Engineer: The target is a phage protein, with this sequence: MNLLKSTVTKVLGDPVRHTYKSDDGTENEYYLTPVESDCWGDISNTKVMTNTLEQAKAIKVGYEWES

The starting binder is a nanobody: QVQLVESGGGLVQPGGSLRLSCAASGFPISLHPMNWVRQPPGKGLEWVSGITSRGRHKTYADSVEGRFTIIRDNDKKMVYLQMTSLKTEDTAVYYCAKDIVIVFDDHGLHVIVDSEGQGTQVTVSS

The predicted pose of the binder on its target:
Amino acid sequence: MNLLKSTVTKVLGDPVRHTYKSDDGTENEYYLTPVESDCWGDISNTKVMTNTLEQAKAIKVGYEWES
Amino acid sequence: QVQLVESGGGLVQPGGSLRLSCAASGFPISLHPMNWVRQPPGKGLEWVSGITSRGRHKTYADSVEGRFTIIRDNDKKMVYLQMTSLKTEDTAVYYCAKDIVIVFDDHGLHVIVDSEGQGTQVTVSS
């Protein structure tokens, strides 16, 4: 998978909790935080995924991730 | 309401070409990255390609790079997937998606989509 680095330029809202079930039926959770991002000059509305709420609370302007 | 409508699938021989279309409505497409994902028979979703909101950057799964091209037309609210050199392993239902989430757990990689259409069937067979 060929991922591109993105940088948060604005946090647009609070993290939202989501769940999915893995192949064995185990329920897992993740958090999506709506942001404005910059990907090499391409400004967009997207969401940053984190595995925990604590990680989501660290998302602020300047946060970098590959997506 | 977000709506994504895929079309352009069909039956094609190996080595053939198809162009898939995705008509998008209900959201400001020019502000969002867009993606193609596919579901081969009896398998989970697989990410195929992504394109940034203004189309400046495109990404591809290793299995399709060099053969597929993602294209967007924000004025017409369209996303396309130009497929060439098709292989039998490209057989799948293809979906256009606005948001995707890729997670790893003990059972491997999972692709989760927030919104997608009904998909369009691509069958590559002799």

Where do they meet?

Analyst: The site spans target strands carrying Y20, Y30, L32 and D42 through K47, plus nearby loops and the N-terminus. The binder's CDR1 lies against target N45, CDR2 surrounds target D42, and the long CDR3 covers the target's Y20 and Y30. Numbering is sequential along each chain, with no antibody scheme. All structures and binding outcomes here are computed predictions, not measurements.

Engineer: What does G55Y do in the binder's CDR2?

Analyst: Predicted affinity falls sharply. G55 only grazes target D42, and the variant has no reliable placement. The loop may need glycine's flexibility or lack room for a ring.

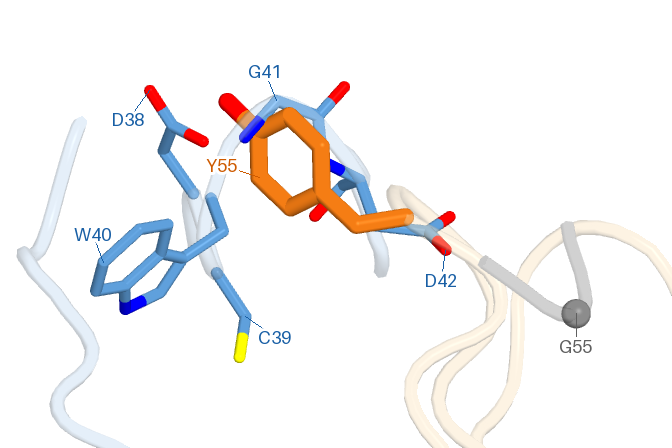
G55Y is overlaid on the earlier pose near target W40, G41 and D42, with the old side chain gray, the new orange and target residues blue. In every panel, a dashed line is a polar contact in that particular model; the description keeps to bonds found in a majority of the models.

Engineer: And H32Q, in CDR1?

Analyst: Predicted binding is weaker than for the starting design. H32 rests against target N45, and flexible glutamine may replace that flat ring poorly, though its own contacts are uncertain.

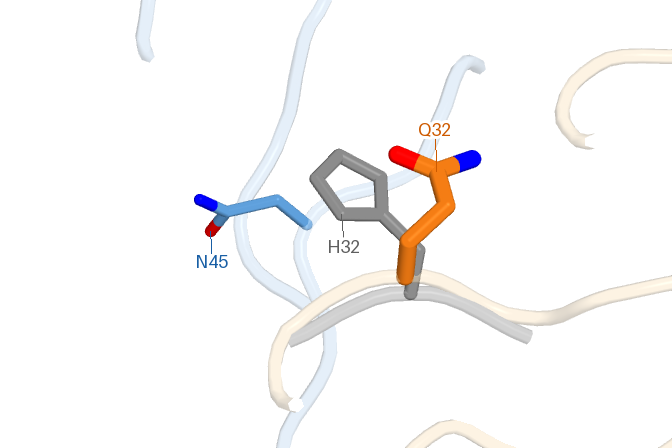
H32Q is shown beside target N45.

Engineer: What about H32Q+R56M?

Analyst: This is a poorer predicted binder than the start. Binder R56 lies against target D42 and hydrogen bonds to it through its backbone. The variant cannot be placed reliably, and since H32Q is unfavorable alone, methionine's effect is unclear.

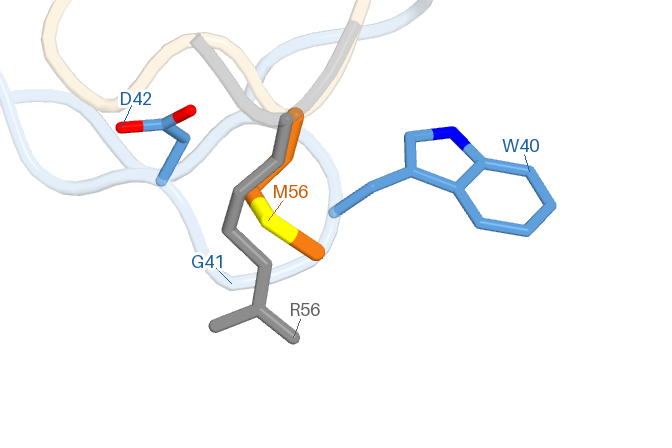
R56M is overlaid on the earlier pose near target W40, G41 and D42.

Engineer: How does G55I+I112T fare?

Analyst: It is predicted to destabilize the complex greatly. I112, in CDR3, sits against target Y20 and Y30. Threonine offers those rings less nonpolar surface, while isoleucine may crowd CDR2, but without a dependable structure both explanations are guesses.

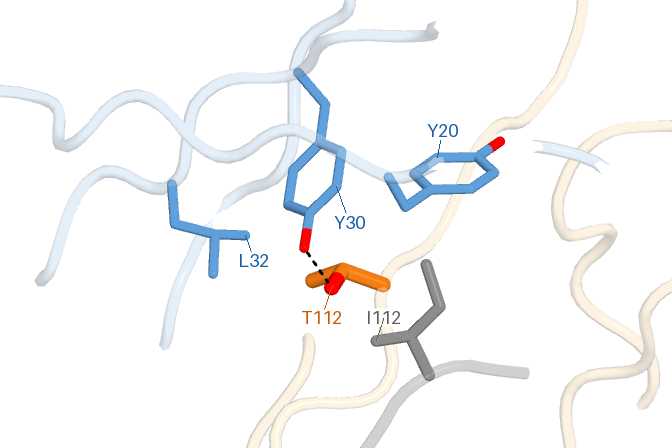
I112T is shown with target Y20, Y30 and L32.

Engineer: And R54N+D99N?

Analyst: Predicted binding is much weaker. Binder R54 contacts target D42, and binder D99 forms a salt bridge with target K47. The new geometry is uncertain, but each substitution removes a charge complementary to its target neighbor, so either could contribute.

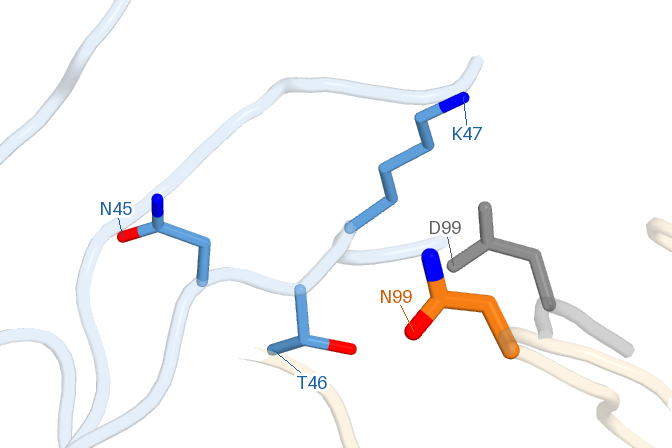
D99N is overlaid on the earlier pose near target N45, T46 and K47.

Engineer: What happens with H32D?

Analyst: Predicted affinity falls steeply, and no trustworthy placement emerges. Like glutamine, aspartate removes the ring lying against target N45. Its larger penalty may reflect the cost of partly burying a charge.

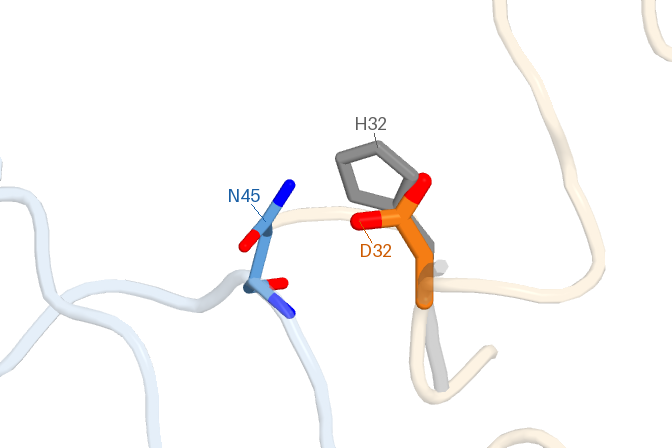
H32D is shown beside target N45.

Engineer: What about H110Y, in CDR3?

Analyst: Predicted affinity rises, making this the running best. Histidine contacts target Y20; tyrosine keeps that contact, reaches target S22 and D23, and hydrogen bonds to the D23 backbone. Its longer reach plausibly explains the gain. Elsewhere, binder D105 gains a hydrogen bond to target S22, while target D42 trades a hydrogen bond with binder S53 for a salt bridge with binder R56.

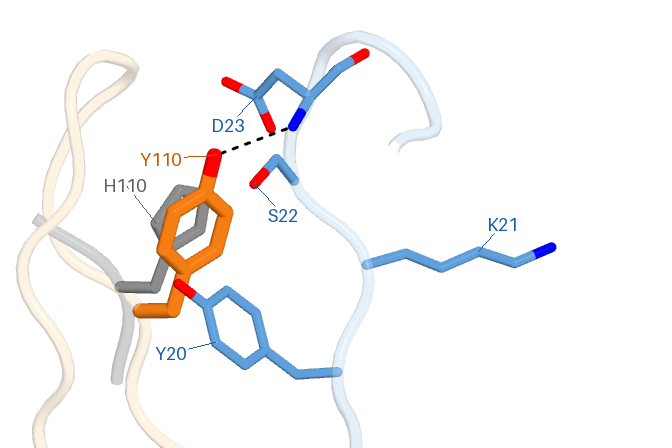
H110Y is shown with target Y20, K21, S22 and D23.

Engineer: On that background, what does I102K+H107G do?

Analyst: It is predicted to weaken binding greatly. Binder I102 brushes target M1 and M49, while H107 meets target S22 and hydrogen bonds to D24. The variant's pose is unresolved, but lysine brings charge to nonpolar neighbors, and glycine removes a contacting ring and may loosen CDR3.

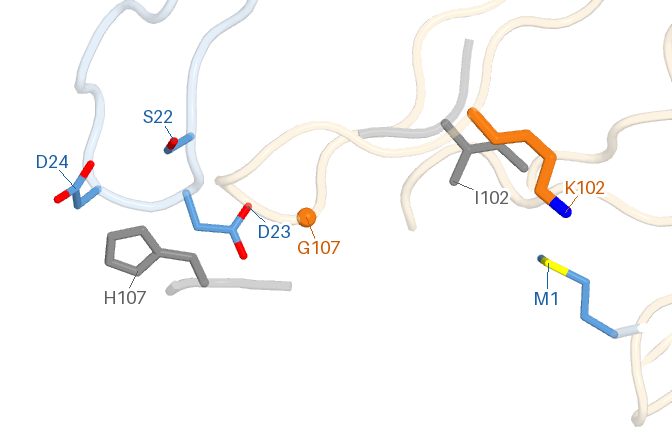
I102K+H107G is overlaid on the earlier pose near target M1, S22, D23 and D24.

Engineer: And V101F+I102F?

Analyst: The pair is predicted to stabilize the complex and joins H110Y in the running best. V101 contacts target Y30 and L32, whereas F101 reaches L32, K47 and M49. F102 turns a glancing contact into packing against target M1 and L3. Fuller nonpolar coverage seems to outweigh the lost salt bridges from binder R56 and D99.

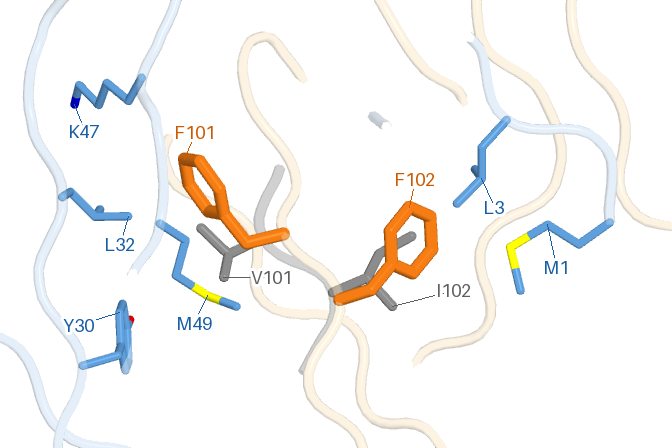
V101F+I102F is shown with target M1, L3, Y30, L32, K47 and M49.

Engineer: How does F101V+H107S compare?

Analyst: It is a far poorer predicted binder. Valine regains target Y30 but gives up K47. Binder H107 lies against target D23 and D24, while the shorter serine only skims D23. Both losses may matter, and the return of binder R56's salt bridge does not compensate.

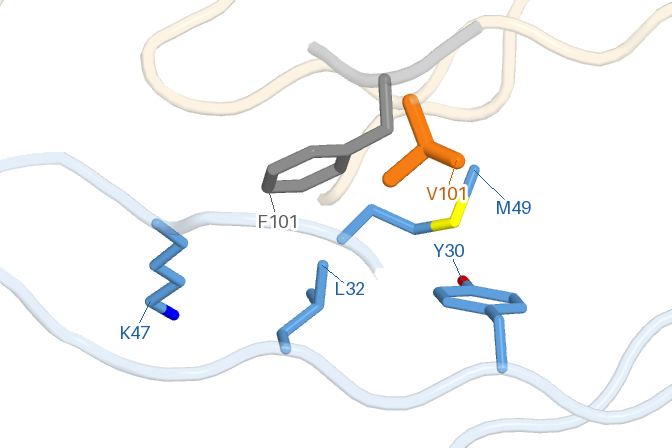
F101V is shown with target Y30, L32, K47 and M49.

Engineer: What about S53F+R56K, in CDR2?

Analyst: Predicted affinity drops a long way. Binder S53 hydrogen bonds to target S44 and the I43 backbone, and R56 lies against target D42. Phenylalanine lacks the hydroxyl and may not fit, but the pose is uncertain and lysine's share cannot be separated.

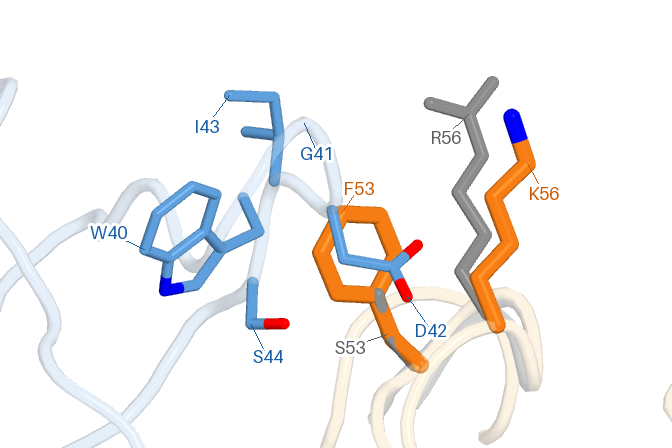
S53F+R56K is overlaid on the earlier pose near target D42, I43 and S44.

Engineer: And L31N+V113P?

Analyst: Predicted binding is stronger, so both carry forward. Binder position 31 keeps its backbone-to-backbone hydrogen bond with target N45, and position 113 has no lasting target contact either way. Binder Y110 gains a hydrogen bond to target S22 and binder D114 settles against target K47, while some other contacts lapse. Proline might stiffen CDR3, but the contacts do not clearly explain the gain.

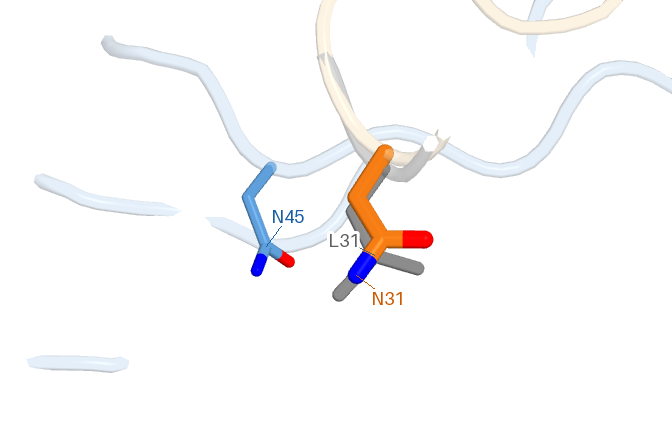
L31N is shown beside target N45.

Engineer: What does R56L do?

Analyst: It is predicted to strengthen binding and enters the running best. Arginine, which here has a salt bridge to target D42 and a hydrogen bond to the G41 backbone, gives way to a leucine that keeps only the packing and backbone hydrogen bond with D42. However, binder G55's backbone now bonds to D42, and binder P33 and T52 regain target S44 and C39, respectively. Leucine may let the loop seat better.

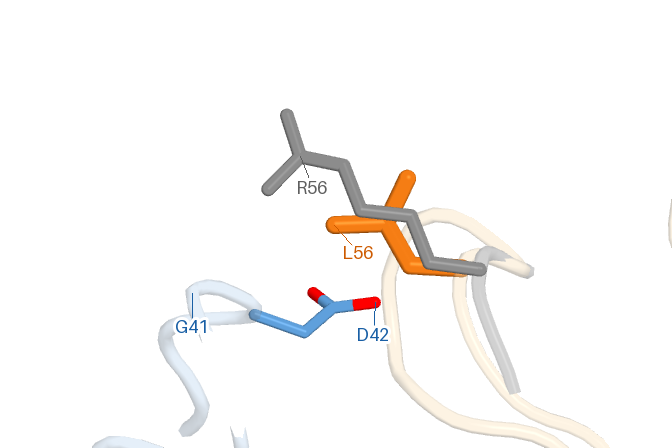
R56L is shown with target G41 and D42.

Engineer: And F101V by itself?

Analyst: Predicted affinity falls. Valine again exchanges target K47 for Y30, and binder D99 loses a hydrogen bond to target T46. This supports a role for the phenylalanine ring. The larger drop with F101V+H107S suggests H107 matters too, although the backgrounds differ.

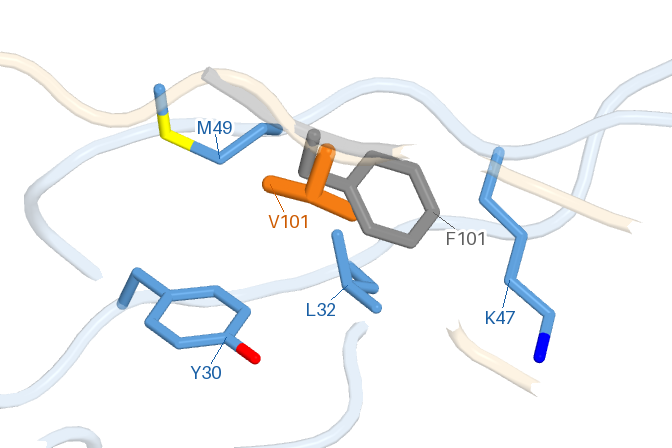
F101V is shown among target Y30, L32, K47 and M49.

Engineer: How about G55L+I112T?

Analyst: Predicted binding is far weaker, with no credible bound arrangement. Leucine may disturb the backbone hydrogen bond from binder G55 to target D42, and threonine may cover target Y20 and Y30 less well than isoleucine. Every bulky replacement of G55 fares badly, so I112T's own cost remains unknown.

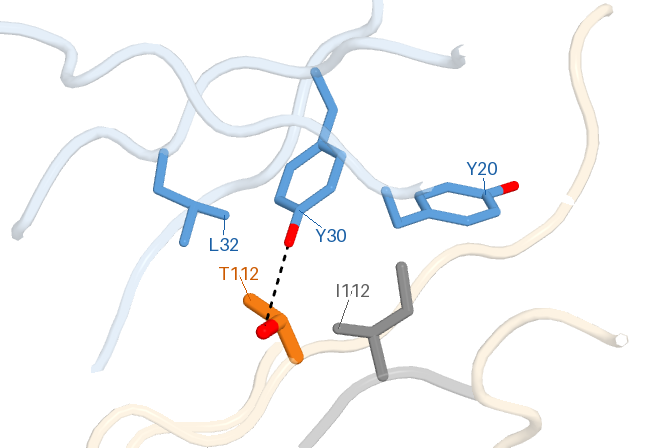
I112T is shown near target Y20, Y30 and L32.

Engineer: What happens with H57Y+Y110R?

Analyst: The pair is predicted to destabilize the complex. Y57 preserves histidine's contacts with target L4 and W40 and adds C39. R110 keeps target Y20 and forms a salt bridge with D23, but loses tyrosine's hydrogen bonds to S22 and D23. Binder D106 also approaches the like-charged target D24. These CDR3 changes look the likelier cause, though neither substitution is isolated.

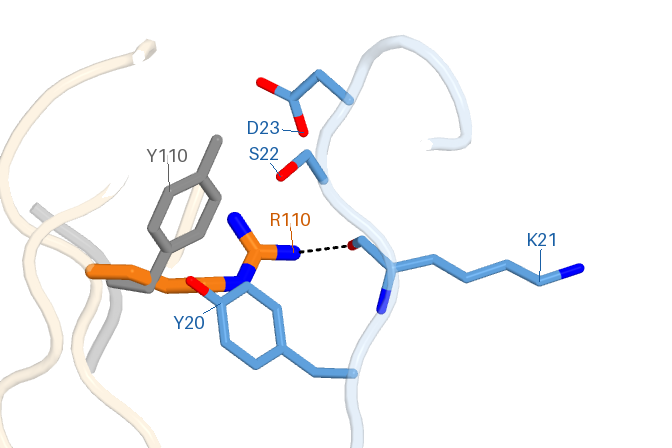
Y110R is shown with target Y20, K21, S22 and D23.

Engineer: And R54N alone?

Analyst: Predicted affinity falls sharply. Asparagine retains arginine's contacts with target D42 and even adds a hydrogen bond. But binder T52 loses its own bond to D42 and its contact with target C39, and binder P33 leaves target S44. Asparagine may compete for D42 and unsettle its neighbors.

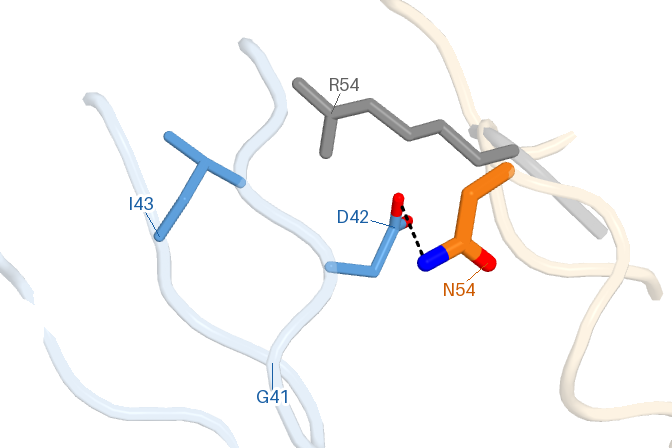
R54N is shown with target G41, D42 and I43.

Engineer: What about T52R+R54Y?

Analyst: This is a much poorer predicted binder. Both positions lose target D42: R52 retains only C39, and Y54 just brushes I43. The backbone bonds from binder G55 and L56 to D42 disappear, as does binder H57's bond to target W40. The new side chains probably cannot fit the close arrangement around the aspartate.

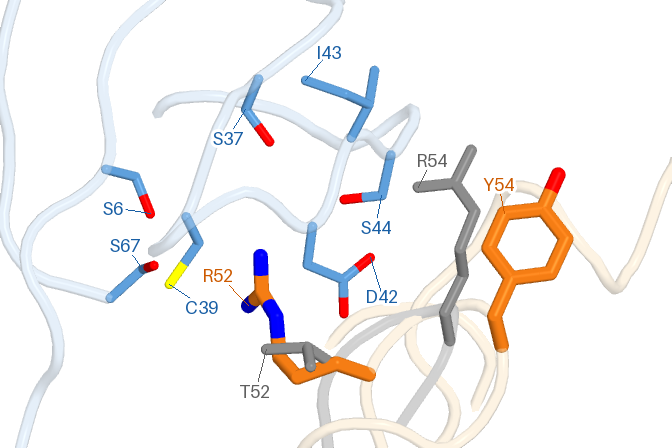
T52R+R54Y is shown with target C39, D42, I43 and S44.

Engineer: And S53N?

Analyst: It is predicted to weaken binding severely. Serine hydrogen bonds to target S44; asparagine instead leans on S44 and bonds to the I43 backbone. Binder R54 gains a bond to target G41, but binder P33, T52 and G55 lose interactions with target S44, C39 and D42, respectively. Even modest extra bulk appears to displace the loop.

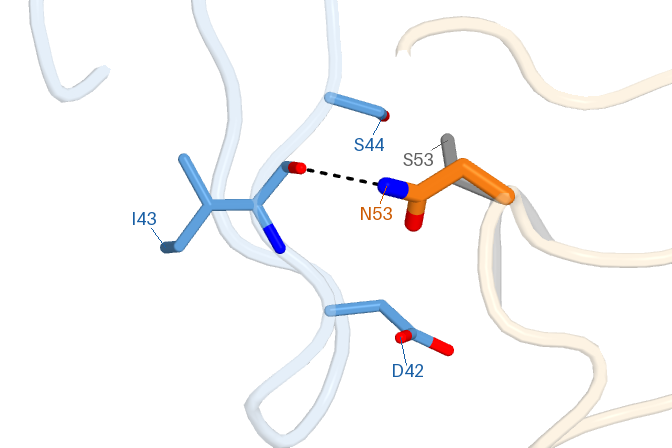
S53N is shown with target D42, I43 and S44.

Engineer: Which design is best overall?

Analyst: It is L31N+R56L+V101F+I102F+H110Y+V113P, with far stronger predicted binding than the start and a confidently modeled interface. Its sequence is: QVQLVESGGGLVQPGGSLRLSCAASGFPISNHPMNWVRQPPGKGLEWVSGITSRGLHKTYADSVEGRFTIIRDNDKKMVYLQMTSLKTEDTAVYYCAKDIFFVFDDHGLYVIPDSEGQGTQVTVSS

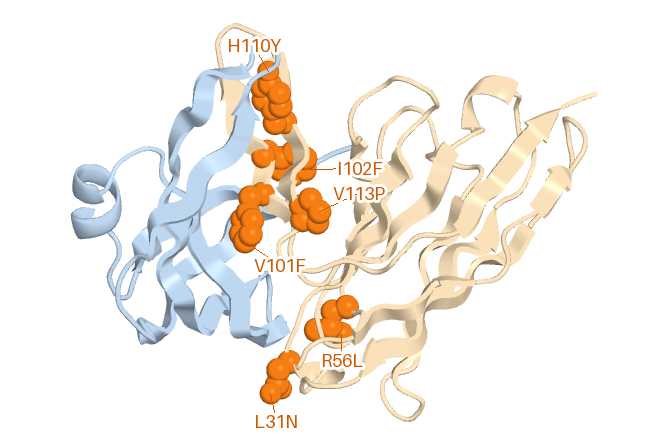
The final complex shows the target in pale blue and the binder in pale orange, with side chains that differ from the start as orange spheres.

Engineer: What does this target want from a binder?

Analyst: The predictions favor a CDR2 that closely surrounds target D42, using the T52 hydroxyl and the backbone of binder residues 54 to 56. That means small S53 and G55, arginine at 54 and leucine at 56. In CDR1, they favor H32 against target N45.

In CDR3, they favor phenylalanine at 101 over target L32, K47 and M49, and tyrosine at 110 to combine packing with hydrogen bonds to target S22 and D23. Binder F102, H107, I112, N31 and P113 belong to the favored design, but their evidence comes only from paired substitutions.

The predictions argue against added bulk at binder positions 52, 53 and 55, and against giving up the rings at 32, 101 and 110. A new salt bridge or hydrogen bond does not by itself raise predicted affinity when the surrounding contacts are disrupted.